The target was the Asp23/Gls24 family envelope stress response protein of Candidatus Hakubella thermalkaliphila.

Target sequence: MISIKNEYGEIRISEEAIADIASCTAMQCYGVVGLAGRTFPKGIPDFLKKSLKKGVLVSQREDDSYDLDLYVVIEYGTRLAEVARNLCEQVRYQVESMTGARVGHVEVHVQRLKMDK

Starting minibinder sequence: PSISERMLEFFRAEGYVVRRLEWRALPGKRMSLTASARRPEEKEPREFPFRFALPPGFEAKARRKLAAYMERLRN

A model of the two together, with the target as the first chain:
């Protein structure tokens, strides 16, 4: 559970909520075909498993900002650097604009390219 | 302002003391945003849930739905 304190009070945001916002945003970005959920080694806390299965890893930094790692499938023939840059910008914007959480880094991991879309 | 800030500002303007605002994921690509807030004369907060779906264009739709929700609470 991510916690933010401001002049109005405490805002609590589950990692799953951030992951859902991020994944829904990513699915609307040009060139993104899907998110590549993964099964991770045992010992991963249960709350992280749900976020990682959606293809989003949420990590809290010591300065109370949050890093996002996106694991995506991108359409073959697209300009990967531009797709990734736009995806990072849109995810950061949506998470911050909706929740008020501060996002540090958004990193895109291209798991594979899809040719039949 | 963020949807969080809009909701906090609303409850503050309506005379509530907000204890907490909580975002949770719901099944079916839905989101729950719950304010835990009390009036100054009350000891225990009440829960005010706001729920919306994450379809394409969900931020704009969520903001419109939140405005309607706020209006219902005001009346």
């Amino acid at each position: 559970m991510i916690s933010i304190k401001n002049e109005y009070g405490e805002i609590r945001i589950s990692e799953e909520a951030i992951a859902d916002i991020a994944s829904c945003t990513a699915m609307q970005c040009y060139g993104v075909v899907g998110l590549a959920g993964r099964t991770f080694p045992k010992g991963i806390p249960d709350f992280l498993k749900k976020s990682l299965k959606k293809g989003v890893l949420v990590s809290q930094r010591e300065d109370d900002s949050y890093d996002l790692d996106l694991y995506v499938v991108i359409e073959y023939g697209t300009r990967l650097a531009e797709v990734a840059r736009n995806l990072c910008e849109q995810v950061r914007y949506q998470v911050e604009s909706m929740t008020g959480a501060r996002v540090g880094h958004v990193e895109v991991h291209v798991q594979r390219l899809k040719m039949d879309k | 302002p963020s949807i969080s800030e809009r909701m906090l500002e609303f409850f503050r303007a309506e005379g509530y003391v907000v204890r907490r605002l909580e975002w949770r994921a719901l099944p079916g690509k839905r989101m729950s945003l719950t304010a835990s807030a009390r009036r100054p004369e009350e000891k225990e907060p009440r829960e005010f849930p706001f729920r919306f779906a994450l379809p394409p264009g969900f931020e704009a739709k969520a903001r419109r739905k939140l405005a309607a929700y706020m209006e219902r609470l005001r009346n």

Nothing here was measured in the laboratory; all structures and outcomes were computed predictions.

The first trial took the starting design as the reference and put alanine in place of Glu9 and valine in place of Leu21. Glu9, in the binder's first helix, grazed target Tyr8. Leu21, in its first strand, made backbone hydrogen bonds to target Glu10 and Arg12 and rested against Ile11. The predicted outcome was no real change in binding, so the reference stayed. The Tyr8 and Ile11 contacts faded, but Val21 kept the backbone bonds, which probably mattered more.

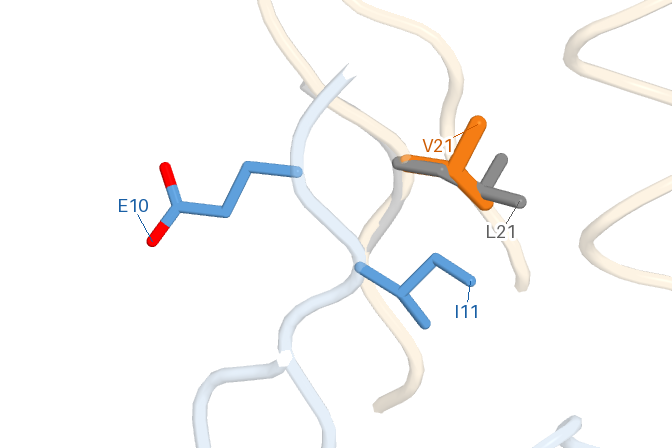
Valine (orange) in place of binder Leu21 (gray), with target Glu10 and Ile11 in blue. The close-ups each come from a single predicted structure, whose polar contacts are dashed; the description keeps to bonds found in a majority of the models.

The second trial put phenylalanine in place of Leu21 and isoleucine in place of Phe58, a second-helix residue lying against target Ile21, Cys24 and Met98. Set against the reference, the variant was far inferior in predicted binding. Phe21 kept leucine's contacts, while Ile58 traded target Ile21 for Gln94. Binder Met31 also lost target Ile21, although Trp23 reached it. Isoleucine may have covered this nonpolar patch less well than a ring, but either replacement could have been responsible.

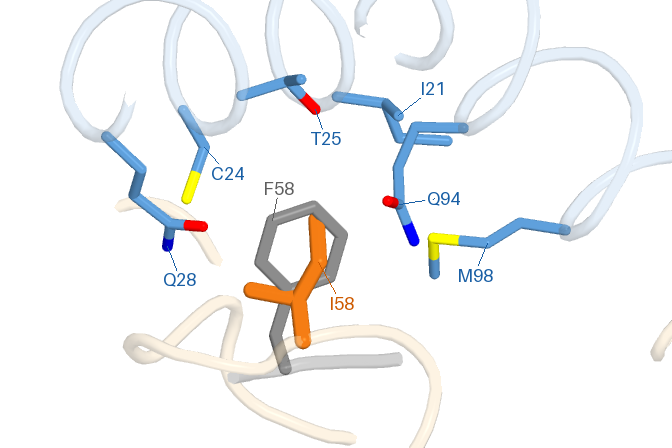
Isoleucine in place of Phe58, with target Ile21, Cys24, Gln94 and Met98.

Next came asparagine in place of Arg30, which brushed target Asp20 from the second strand, and threonine in place of Glu59. From the second helix, Glu59 hydrogen-bonded to target Gln94 and Ser97 and touched Met98. These replacements left modelled binding about as it was and were not kept. Asn30 had no lasting contact, and Thr59 held only the Gln94 bond, suggesting that a small polar side chain could suffice there.

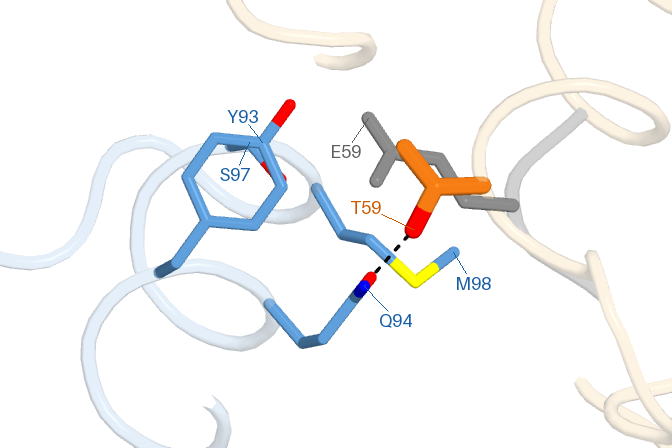
Threonine in place of Glu59, with target Tyr93, Gln94, Ser97 and Met98.

The fourth trial combined glutamine in place of Leu21, beside target Ile11, with alanine in place of Glu59, the partner of target Gln94 and Ser97. For this binder, the pair was predicted to hinder binding. Gln21 retained the backbone bonds, but both it and binder Leu8 lost target Ile11, and Ala59 only skimmed the surface. Thinner nonpolar packing and alanine's inability to form side-chain hydrogen bonds were both plausible causes.

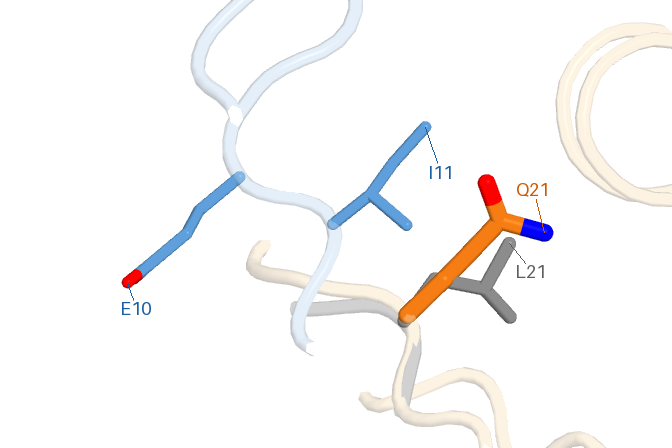
Glutamine in place of Leu21, with target Glu10 and Ile11.

In the first helix, the fifth trial put alanine in place of Ser4 and tyrosine in place of Glu9, near target Tyr8. Ser4 touched target Ile11 and hydrogen-bonded to the backbone of Met98 and Thr99. The computed outcome was a large loss of binding. Tyr9 settled against target Tyr8, while Ala4 kept serine's contacts except the Thr99 bond. Removing the hydroxyl may have left that backbone group without a partner, though the tyrosine's effect could not be separated.

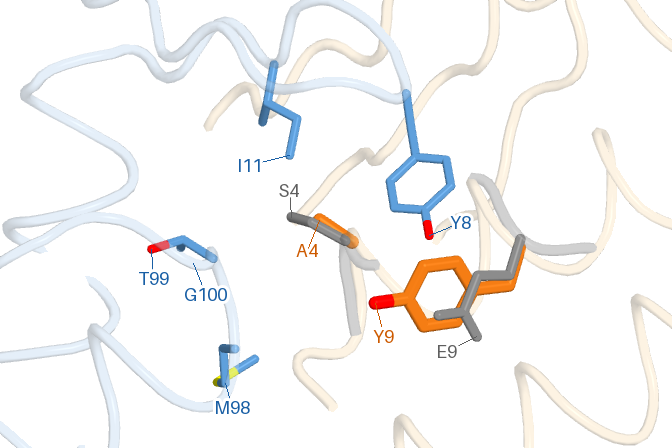
Alanine in place of Ser4 and tyrosine in place of Glu9, with target Tyr8, Ile11, Met98 and Thr99.

The sixth trial altered the first strand, with alanine in place of Leu21 and leucine in place of Ala25. The old residues lay against target Ile11 and Glu16, respectively. Compared with the reference, the variant's predicted binding was far inferior. It could not be placed reliably on the target, so there were no contacts to explain the result.

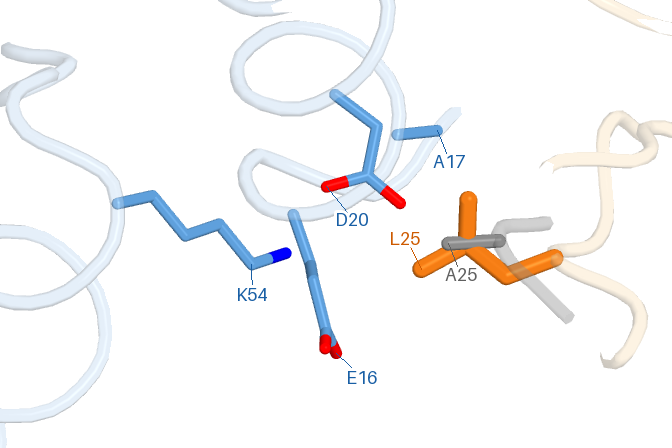
Leucine in place of Ala25, with target Glu16, Ala17, Asp20 and Lys54.

The seventh trial put isoleucine in place of Trp23 and leucine in place of Met31. On the first strand, Trp23 made backbone bonds to target Arg12 and Ser14 and covered Ile13, Met98 and Thr99. On the second, Met31 met target Ala17 and Ile21. The replacements left expected binding essentially unchanged, and the reference stood. Ile23 kept the backbone bonds and exchanged target Met98 for Ile11, while Leu31 matched methionine's contacts. Both sites appeared to accept other hydrophobic shapes.

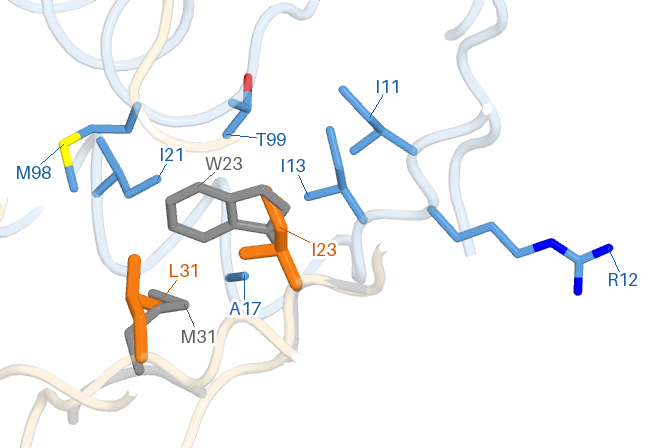
Isoleucine in place of Trp23 and leucine in place of Met31, with target Ile11, Ile13, Ala17, Ile21 and Thr99.

The eighth trial used phenylalanine in place of Pro55, a loop residue grazing target Gln28, and tyrosine in place of Phe58, which covered target Ile21, Cys24 and Met98. The pair was predicted to help binding, and this design became the reference. Phe55 only brushed target Cys24 and Gln28, Tyr58 lost target Ile21, and binder Ser4 lost target Ile11. The contacts did not explain the gain.

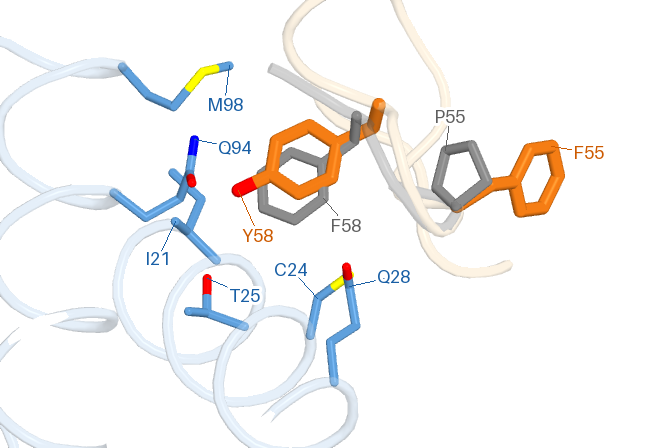
Tyrosine in place of Phe58 and phenylalanine in place of Pro55, with target Ile21, Cys24, Gln28 and Met98.

On that background, the ninth trial put lysine in place of Arg20, a first-strand residue against the like-charged target Arg12, and arginine in place of Glu59, still bonded to target Gln94 and Ser97. The predicted outcome was a loss of binding. Lys20 behaved like its predecessor. Arg59 bonded to Ser97 but not Gln94, and binder Arg63 lost its hydrogen bonds to Ser97. A long, positive neighbour one helical turn away may have displaced Arg63.

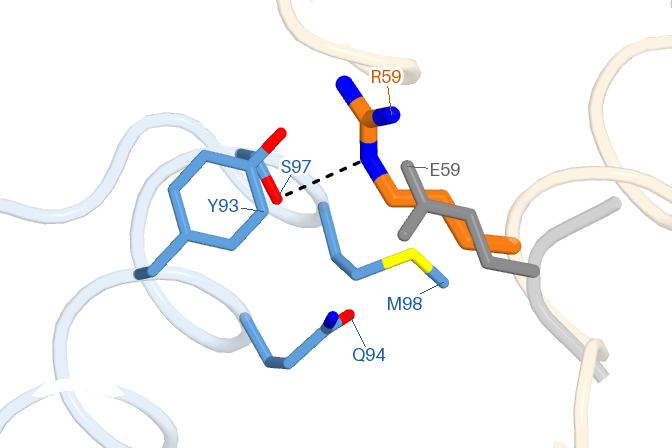
Arginine in place of Glu59, with target Tyr93, Gln94, Ser97 and Met98.

The tenth trial put phenylalanine in place of the binder's Arg12, which leaned on target Tyr8 from the first helix, and glutamate in place of Arg24, which skimmed target Met1, Ser14 and Ala17 from the first strand. In modelled binding, the variant was indistinguishable from the reference and was set aside. Phe12 made no stable contact and Glu24 only faint ones, so both positions seemed peripheral.

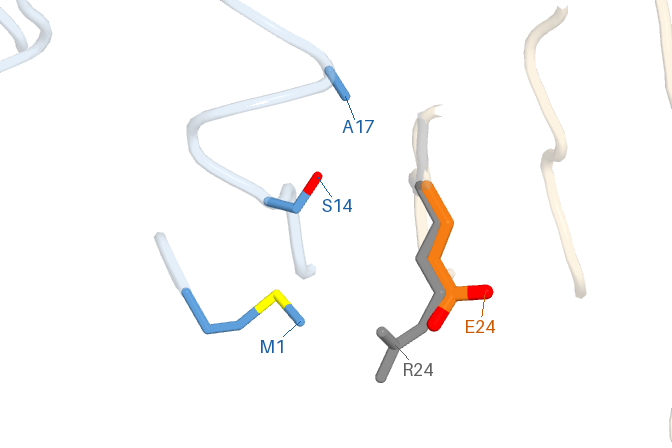
Glutamate in place of Arg24, with target Met1, Ser14 and Ala17.

The eleventh trial paired isoleucine in place of Leu8, on the first helix against target Ile11, with leucine in place of Ala25, against target Glu16. These replacements greatly weakened predicted binding. Yet contacts grew, as Ile8 added target Tyr8 and Leu25 added target Asp20. Both designs carrying Leu25 had fared badly, suggesting that a bulky nonpolar group suited this acidic spot poorly, although it was never tested alone.

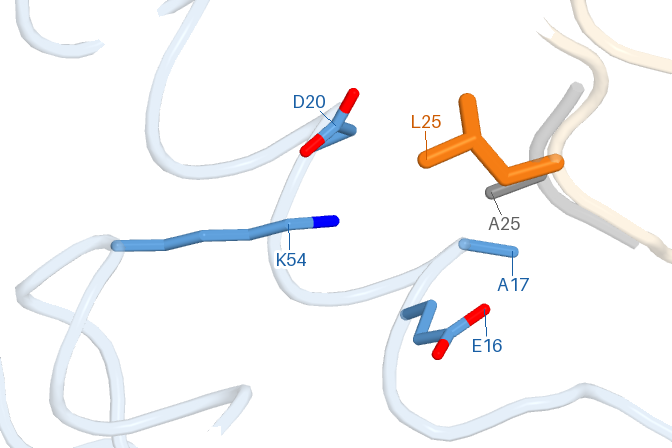
Leucine in place of Ala25, with target Glu16, Ala17, Asp20 and Lys54.

The twelfth trial put alanine in place of binder Arg12, next to target Tyr8, and glutamine in place of Pro56, a loop residue against target Gln28. The pair was computed to be binding-neutral and was not carried forward. Ala12 scarcely reached Tyr8, but binder Glu9 now lay against it, and Gln56 preserved the Gln28 contact. The long side chain at binder position 12 again looked dispensable.

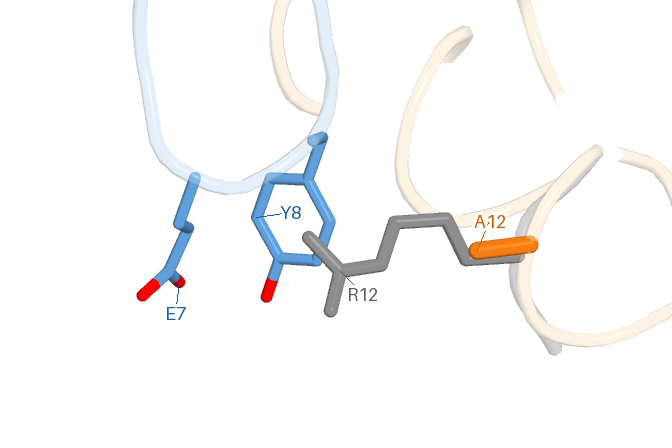
Alanine in place of binder Arg12, with target Glu7 and Tyr8.

The thirteenth trial put valine in place of Leu21 and phenylalanine in place of Tyr58. In the reference, Leu21 made only its backbone bonds to target Glu10 and Arg12, and Tyr58 touched target Cys24 and Met98. The predicted outcome was a gain in binding, making this design the reference. Val21 and binder Ser4 both engaged target Ile11, and Phe58 recovered target Ile21. Closer nonpolar packing was the likely reason, but neither replacement could be credited alone, and valine had brought no gain in the first trial's pairing.

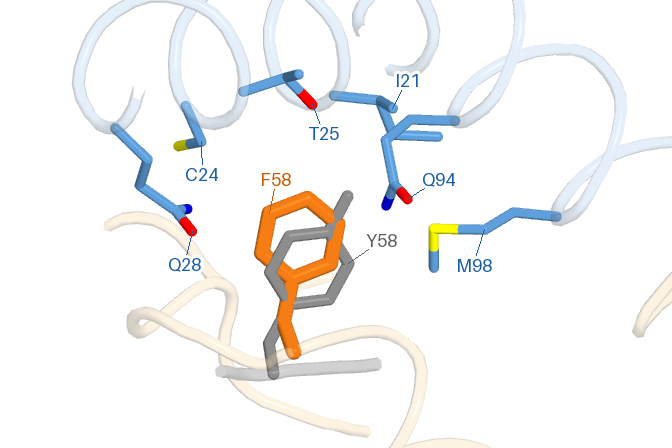
Phenylalanine in place of Tyr58, with target Ile21, Cys24, Thr25 and Met98.

Then came arginine in place of Lys29, a loop residue on target Cys24, and leucine in place of Met31, on target Ala17 and Ile21. Predicted binding was indistinguishable from that of the reference, which was retained. Each new residue kept the old one's partners, probably because one preserved the charge and the other the hydrophobic character.

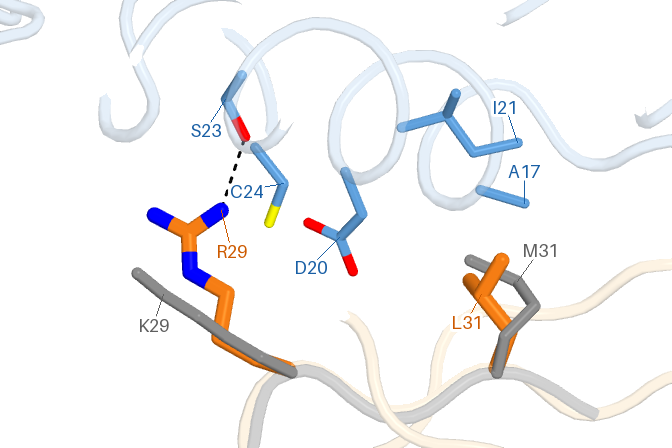
Leucine in place of Met31 and arginine in place of Lys29, with target Ala17, Asp20, Ile21 and Cys24.

The fifteenth trial put leucine in place of Arg20, which lay on target Glu10 and Arg12, and valine in place of Glu59, which bonded to target Ser97 and touched Met98. For this binder, the pair was expected to hinder binding. Leu20 kept its packing without the like-charge pairing, while Val59 met target Gln94 and Met98 but made no hydrogen bond. Since the similarly shaped threonine had been tolerated, lost polarity at position 59 was the likelier cause.

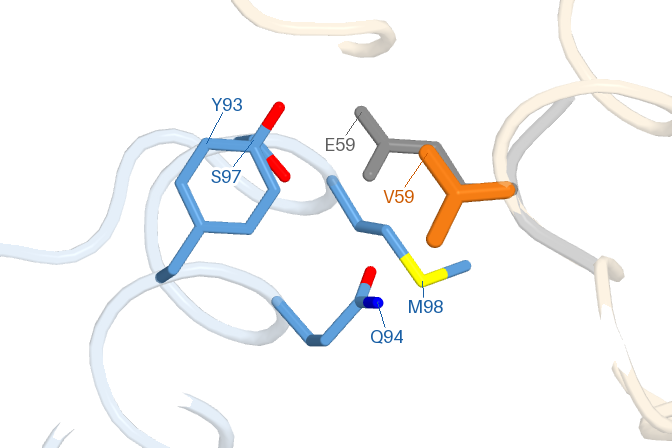
Valine in place of Glu59, with target Tyr93, Gln94, Ser97 and Met98.

The sixteenth trial put valine in place of Trp23, now spanning target Ile13, Ile21, Met98 and Thr99, and aspartate in place of Phe55, which had no lasting contact. The replacements left predicted binding much as it was and were not adopted. Val23 kept its backbone bonds but packed only against target Ile13, and Asp55 grazed target Gln28. Binder Ile3 and Ser4 lost their backbone bonds to target Met98, perhaps offset by a new salt bridge from binder Lys29 to target Asp20.

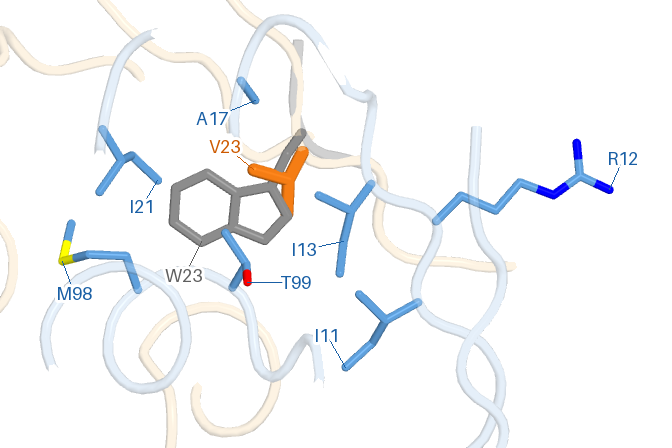
Valine in place of Trp23, with target Ile13, Ile21, Met98 and Thr99.

The best design came from the thirteenth trial and differed from the start by valine in place of Leu21 and phenylalanine in place of Pro55. It was predicted to bind better than the start, with a confidently modelled interface.

Final sequence: PSISERMLEFFRAEGYVVRRVEWRALPGKRMSLTASARRPEEKEPREFPFRFALFPGFEAKARRKLAAYMERLRN

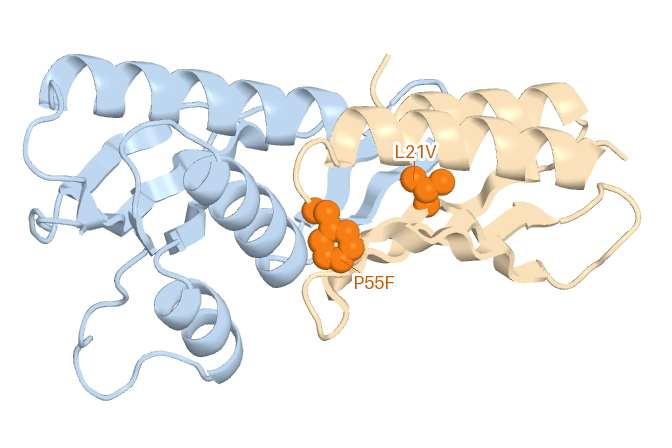
The whole final complex, with the target in pale blue, the binder in pale orange, and the changed side chains, Val21 and Phe55, as orange spheres.

Overall, the predictions favored a binder whose first strand paired, through the backbone at positions 21 and 23, with target Glu10, Arg12 and Ser14. They favored hydrophobic side chains around that pairing: valine or leucine at 21 near target Ile11, tryptophan or a smaller nonpolar residue at 23, and methionine or leucine at 31. An aromatic ring at 58, phenylalanine in the best design, covered target Cys24 and Met98, with binder Ile3 and Phe52 also meeting Met98. The favored polar contacts ran from binder Ser4 to the backbone of target Thr99, from glutamate or threonine at 59 to target Ser97 or Gln94, and from binder Arg63 to target Ser97. Binder positions 12, 24 and 30 tolerated change, and the role of Phe55 remained unexplained.

Because replacements always came in pairs, what to avoid was less certain. The predictions argued most strongly against leucine at binder position 25, and also against designs with alanine at 4, isoleucine at 58, alanine, glutamine or phenylalanine at 21, or alanine, valine or arginine at 59.